# Side-chain replacements in a minibinder against a Chitinophaga DUF2867 protein

A largely helical surface of aromatic rings, prolines and glycines offers few polar side chains to pair with. A binder has to fit that uneven, oily surface while accommodating any polar groups it covers. This is the problem posed by a site on a DUF2867 domain-containing protein from Chitinophaga.

Target sequence: MEQDFWKVYIRGRKYYSDIRRMPVGNSTQTVANIFSIGGTRGWYYANWLWNLRGWADKLVGGPGMRGRKHPTTLHPGDNIDFWKVVIANPQQGILLLEAEMKIPGEAWLLFVLRDNNLTQTAVYVPDGIAGELYWWSVWPFHGFIFPGMIRRLISFSPRPAAVD

The starting binder has 66 residues and meets the site with two helices and their connecting loop.

Starting sequence: DEELERLKKEFQDLHDQLKELLAEHEDGDYSEDDLAKYFSLMFKFNIVAFKVFIEVVKKMAEEENQ

Structure prediction before any mutation:
Amino acid sequence: MEQDFWKVYIRGRKYYSDIRRMPVGNSTQTVANIFSIGGTRGWYYANWLWNLRGWADKLVGGPGMRGRKHPTTLHPGDNIDFWKVVIANPQQGILLLEAEMKIPGEAWLLFVLRDNNLTQTAVYVPDGIAGELYWWSVWPFHGFIFPGMIRRLISFSPRPAAVD
Amino acid sequence: DEELERLKKEFQDLHDQLKELLAEHEDGDYSEDDLAKYFSLMFKFNIVAFKVFIEVVKKMAEEENQ
Repeated sequence: MEQDFWKVYIRGRKYYSDIRRMPVGNSTQTVANIFSIGGTRGWYYANWLWNLRGWADKLVGGPGMRGRKHPTTLHPGDNIDFWKVVIANPQQGILLLEAEMKIPGEAWLLFVLRDNNLTQTAVYVPDGIAGELYWWSVWPFHGFIFPGMIRRLISFSPRPAAVD
Repeated sequence: DEELERLKKEFQDLHDQLKELLAEHEDGDYSEDDLAKYFSLMFKFNIVAFKVFIEVVKKMAEEENQ
């Protein structure tokens, strides 16, 4: 599996990316965390900002925070909040999401867990000068959210039953 | 050259300040004061980004008239 396979969706256009990589102590739990993202579980960090973006999206005619149908199972075409699943392969540790919120461009969010390392890749293709303004407007929000999100993805553990 | 260059310097300064705060808080733990500082800088950064956008649009319009 090529680490750059998401570039096929870019089709040679100008893009911005945020790529973060962290070693993983519990790969099985981390895959489960990735595939539980959004909906009731939330986005693991700064959920209020994700909800705010969903609210703003509805104001401009986007889908907003649609939740998700199943808490742990994903298939291509499924919705997770304002994202659509493009690739869902828990055996290979791959989840690729495409943005469906209203933006002046196109965006993807990719998680790949391989060799006990999680790579979190966010990609944005701006559409014209409005797309450029949008990118720089959201850049500090992404800088705040994404480091926290990947750290919570690799460290989150559901609590076992209170009696053991 | 004038206003746009000033705004670009302000943009870069705010960008650098935001990056410094992010580096100091890589674990995601912000004190209440540091969180307020970050969001204040975020809003200033957005205002400057918009001003840069406006100056770029003005320059494009001037070049079209030449």

All structures and outcomes here are computed predictions, not laboratory measurements. Each step compares one replacement with the working design, the best variant up to that point.

## Step 1: F53V

Binder F53, in helix 2, rests against target I129 and L133. Compared with the working design, F53V produces much looser predicted binding. The variant has no reliable modelled placement; valine is probably too short to span both residues.

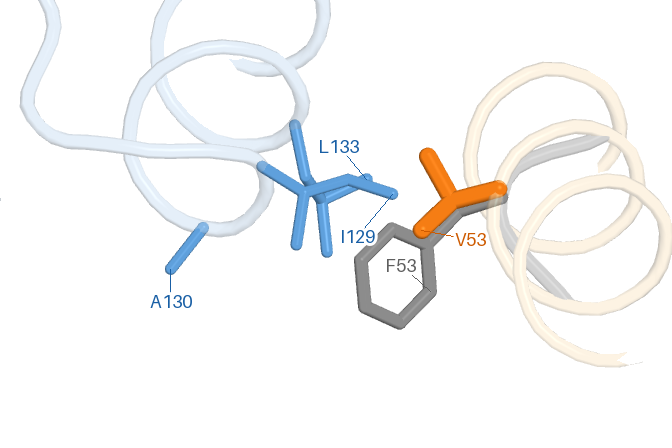
F53V overlaid on the earlier pose, with the old side chain gray, the new one orange, and target I129, A130 and L133 blue. Here and below, any dashes link polar atoms that lie close in one sampled model; the text goes by what most predictions agree on, which may be fewer bonds.

## Step 2: V56F

Binder V56, a turn further along, touches target I129. Against the working design, the V56F variant loses on predicted affinity. Its position on the target is uncertain, and the ring may be too bulky here.

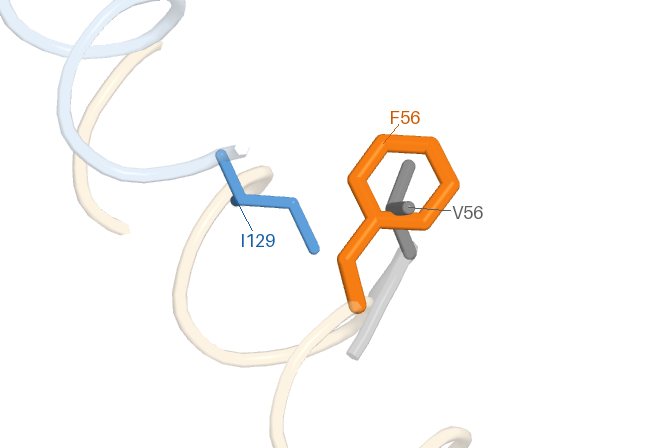
V56F beside target I129.

## Step 3: Y30T

The binder's loop is changed by Y30T, where tyrosine lies against target F144. What follows is a predicted impairment of binding. No dependable complex emerges, and threonine presumably cannot reproduce the contact between rings.

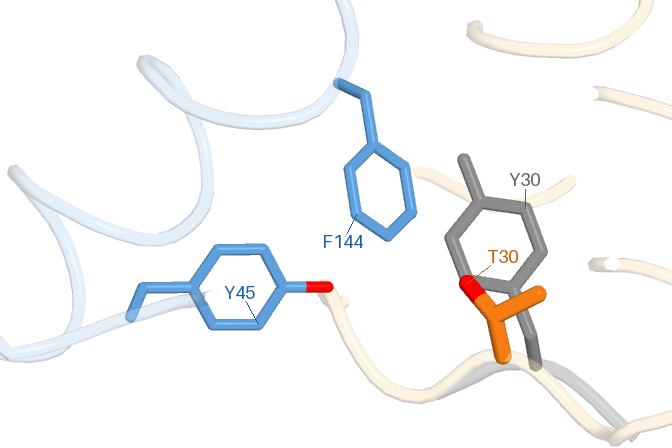
Y30T with target Y45 and F144.

## Step 4: K19I

Binder K19, in helix 1, leans on target W139. K19I produces far looser computed binding than the working design, with no clear docking arrangement. A long, flexible, charged lysine may suit the indole ring better than a short, branched isoleucine.

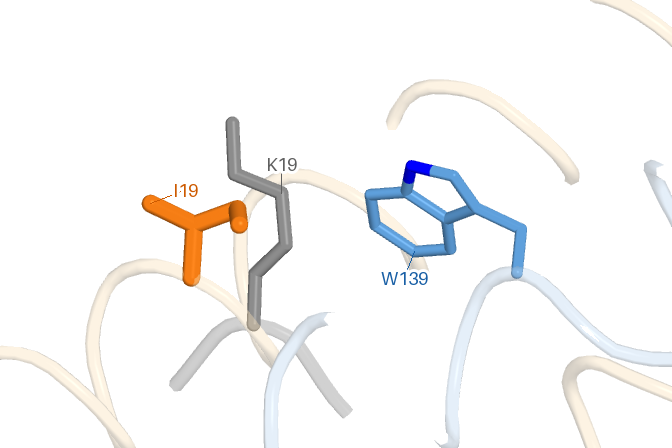
K19I next to target W139.

## Step 5: N46L

Binder N46, in helix 2, touches target S137 and hydrogen-bonds to its backbone and side chain. The N46L variant roughly ties on predicted affinity and is not kept. Leucine retains the contact without the bonds, so nonpolar burial may offset their loss.

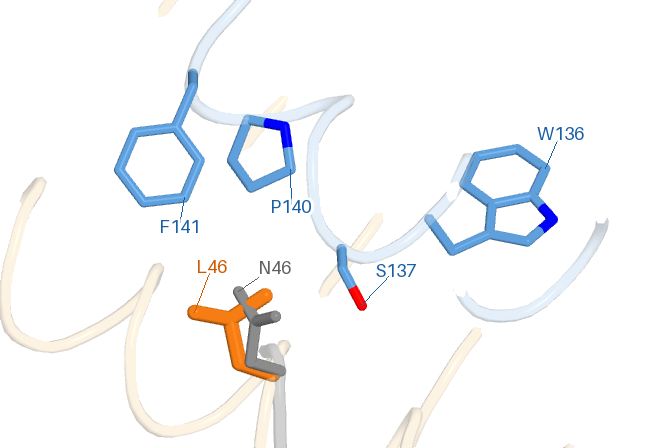
N46L among target W136, S137, P140 and F141.

## Step 6: L22F

Helix 1 is changed by L22F, at a leucine that meets target G143. Enhanced binding is predicted, and F22 joins the working design. The ring reaches target W139 and P140 as well as G143, probably using the space that glycine leaves open.

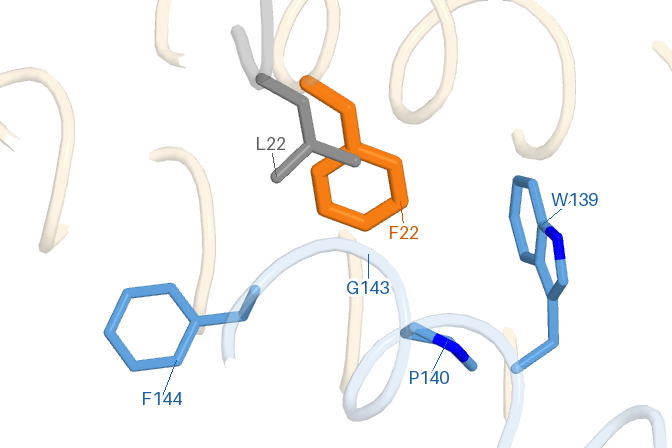
L22F with target W139, P140, G143 and F144.

## Step 7: F45L

Binder F45, in helix 2, sits against target W136, W139 and P140. F45L produces much weaker modelled binding than the working design. Its contacts cannot be assigned reliably, but leucine likely lacks the broad face needed to cover these rings.

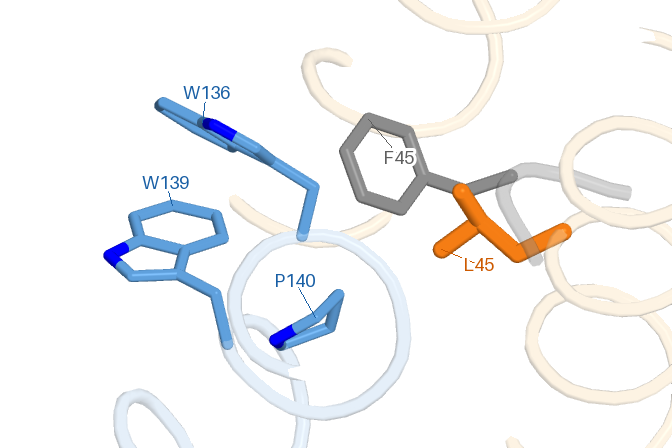
F45L facing target W136, W139 and P140.

## Step 8: F11K

Binder F11, in helix 1, contacts target W136. The F11K variant loses heavily on predicted affinity and finds no convincing placement. Trading an aromatic partner for a charge plausibly leaves that tryptophan poorly covered.

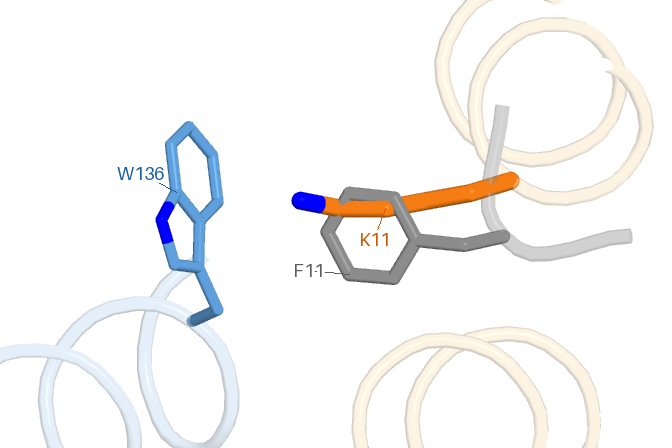
F11K beside target W136.

## Step 9: A49M

Helix 2 is changed by A49M, where alanine only grazes target L133. A large predicted impairment follows. Methionine contacts target L133 and S137, but binder N46 loses its packing and backbone bond with S137, and the backbone bond to target R151 passes from binder E26 to D27. The longer side chain may nudge the whole binder aside.

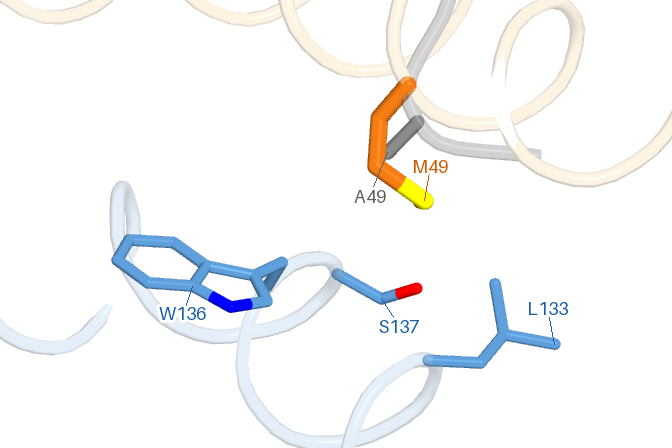
A49M with target L133, W136 and S137.

## Step 10: F45Y

F45Y adds a hydroxyl to the binder ring lying against target W136, W139 and P140. This produces looser predicted binding than the working design. Tyrosine keeps those contacts and hydrogen-bonds to the W136 backbone, while binder F22 reaches target F144. These contacts do not explain the loss.

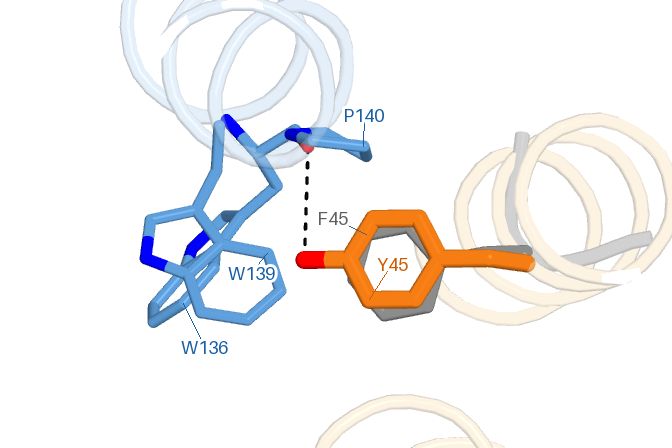
F45Y against target W136, W139 and P140.

## Step 11: F45R

F45R puts arginine where the same phenylalanine meets target W136, W139 and P140. The variant loses by a wide margin on computed affinity, and its bound geometry is unresolved. With leucine and tyrosine also falling short, the position appears to prefer a wholly nonpolar aromatic ring.

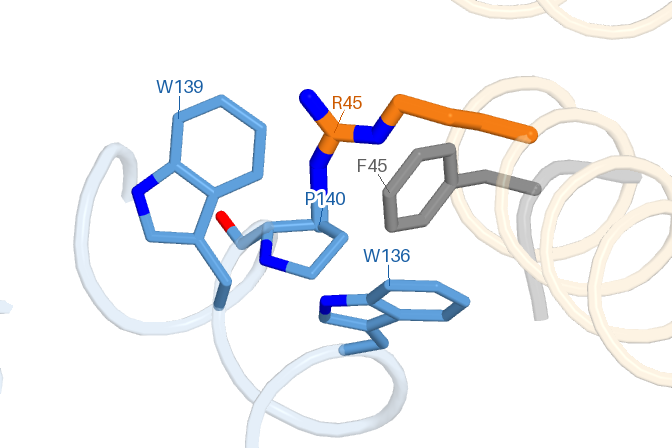
F45R near target W136, W139 and P140.

## Step 12: F22W

The binder is changed by F22W, at the ring covering target W139, P140 and G143. Severe impairment is predicted, with no trustworthy model of the complex. The space seems to have a size limit, fitting phenylalanine better than either leucine or tryptophan.

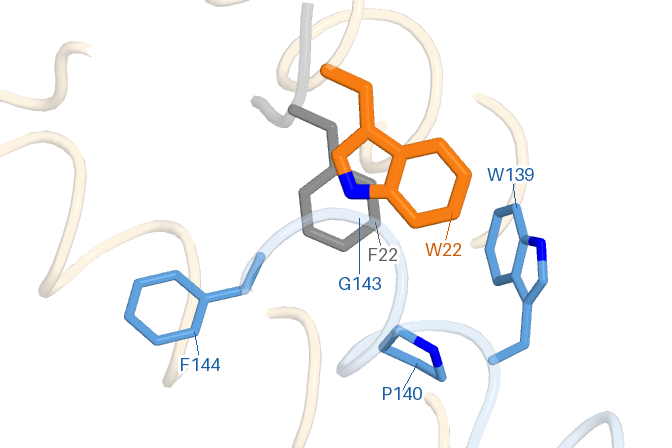
F22W with target W139, P140, G143 and F144.

## Step 13: L18V

Binder L18, in helix 1, nestles against target W139 and P140. L18V produces far looser predicted binding than the working design. Its placement is uncertain; valine, one carbon shorter and less comfortable in a helix, may fail to reach the pair.

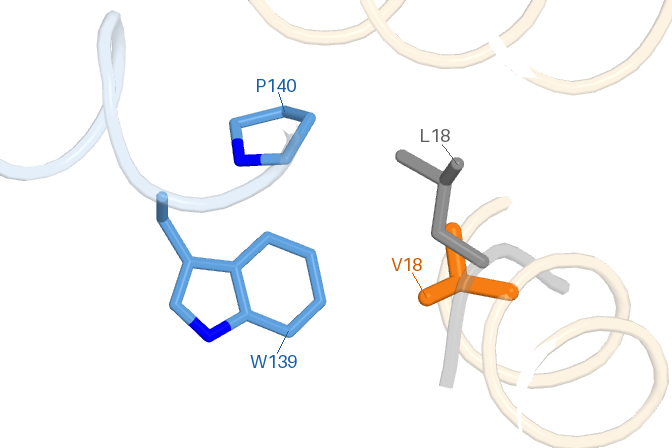
L18V overlaid on the earlier pose, with target W139 and P140.

## Step 14: Y38F

Binder Y38, in helix 2, touches target P140 and F144 and hydrogen-bonds to the P140 backbone. The Y38F variant wins by a wide margin on predicted affinity and becomes the working design. Phenylalanine keeps both contacts without the bond, and binder F22 gains target F144. Stripping water from the hydroxyl may have cost more than its bond repaid.

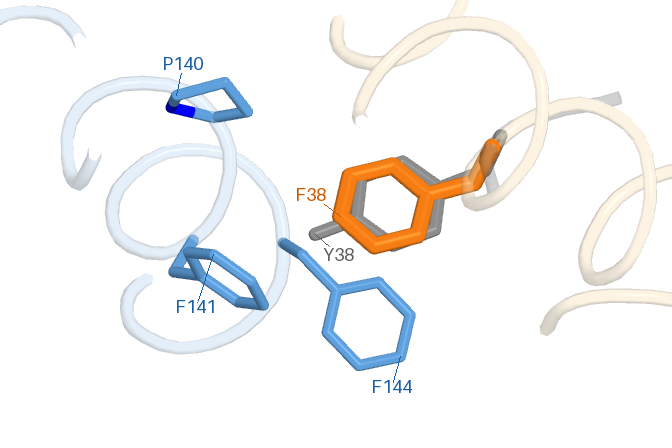
Y38F with target P140, F141 and F144.

## Step 15: A49N

The binder is changed by A49N, at an alanine that now brushes target L133 and W136. What follows is a predicted enhancement, and N49 is carried forward. Asparagine lies against target W136 and hydrogen-bonds to S137 and the L133 backbone. Unlike methionine, it seems compact enough to engage this spot without disturbing binder N46.

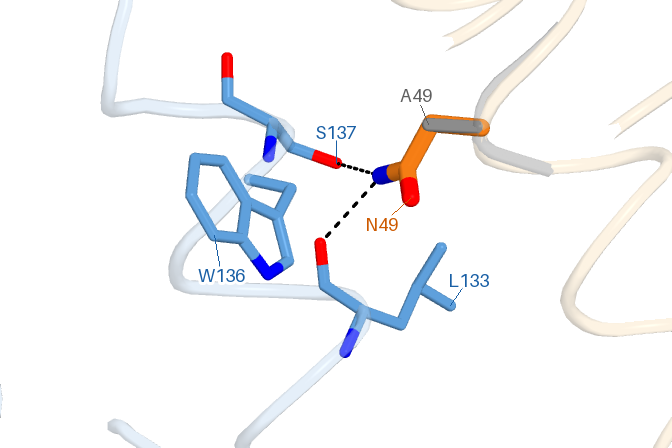
A49N among target L133, W136 and S137.

## Step 16: G28D

Binder G28, in the loop, hydrogen-bonds through its backbone to target Y45. G28D produces much looser modelled binding than the working design, with no well-defined bound position. The loop may need a backbone shape that glycine adopts more readily.

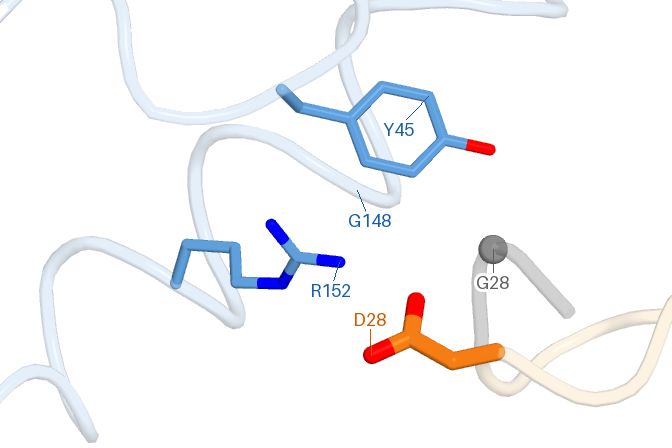
G28D overlaid on the earlier pose, with target Y45, G148 and R152.

## Step 17: D33E

Binder D33, in helix 2, has no persistent contact with the target. The D33E variant about ties on predicted affinity, leaving the working design unchanged. Glutamate makes no lasting contact either and keeps the charge, which likely explains the tie.

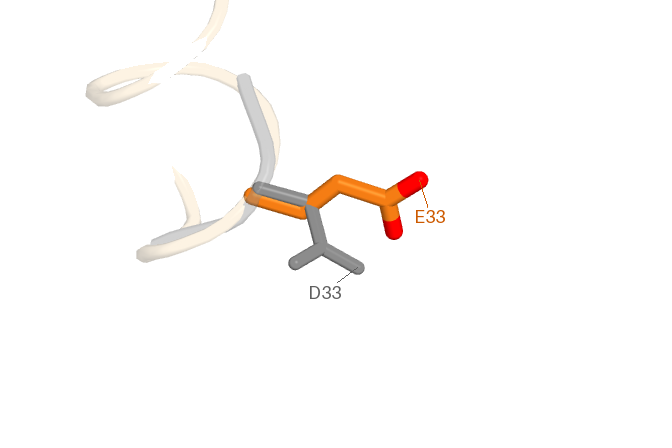
D33E, with no target residue close enough to draw.

## Step 18: N46Y

The binder is changed by N46Y, at the asparagine that touches and hydrogen-bonds to target S137. A large impairment is predicted. Tyrosine keeps the packing and the bond to the S137 backbone, loses the side-chain bond, and reaches target P140. Since leucine is tolerated without either bond, albeit in an earlier working design, bulk is the likelier cause.

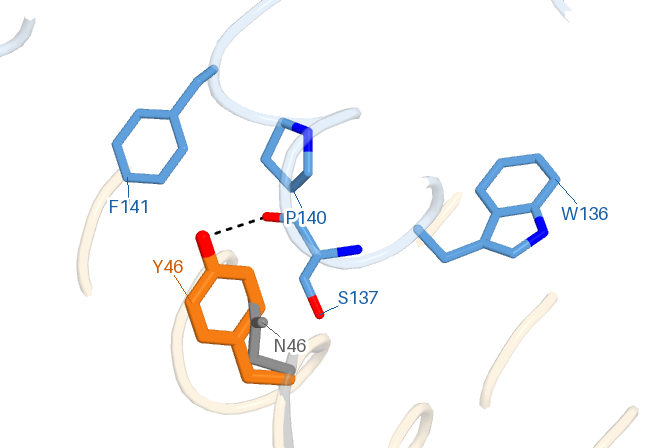
N46Y with target W136, S137, P140 and F141.

## L22F+Y38F+A49N

The best design overall carries L22F+Y38F+A49N. It is predicted to bind far better than the start, and its interface is modelled with confidence.

Final sequence: DEELERLKKEFQDLHDQLKELFAEHEDGDYSEDDLAKFFSLMFKFNIVNFKVFIEVVKKMAEEENQ

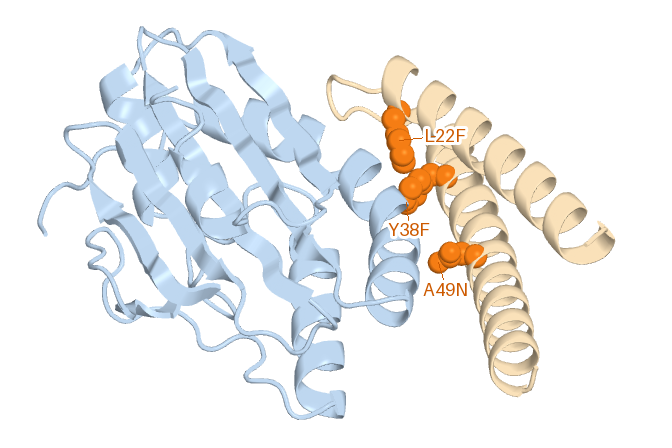
The final complex, with the target pale blue, the binder pale orange and the L22F+Y38F+A49N side chains as orange spheres.

The predictions favor close-fitting nonpolar cover over target W136, W139, P140, G143 and F144. Phenylalanines at binder positions 11, 22, 38 and 45 supply much of it, supported by L18, the long side chain of K19 and the ring of Y30. Over target I129 and L133, the preferred arrangement is a ring at binder position 53 with the smaller valine at 56.

Polar contacts are favored in particular places: a compact asparagine at binder position 49 bonds to target L133 and S137, and the backbone of binder G28 bonds to target Y45. Binder position 46 accepts asparagine or leucine, and position 33 either acidic residue.

The predictions argue against shrinking binder positions 18, 30, 45 or 53, placing a ring hydroxyl at 38 or 45, or introducing the charges tried at 11, 28 and 45. They also disfavor oversized side chains: tryptophan at 22, tyrosine at 46, methionine at 49 and phenylalanine at 56. On this surface, an extra contact or hydrogen bond appears to help only when the side chain making it also fits.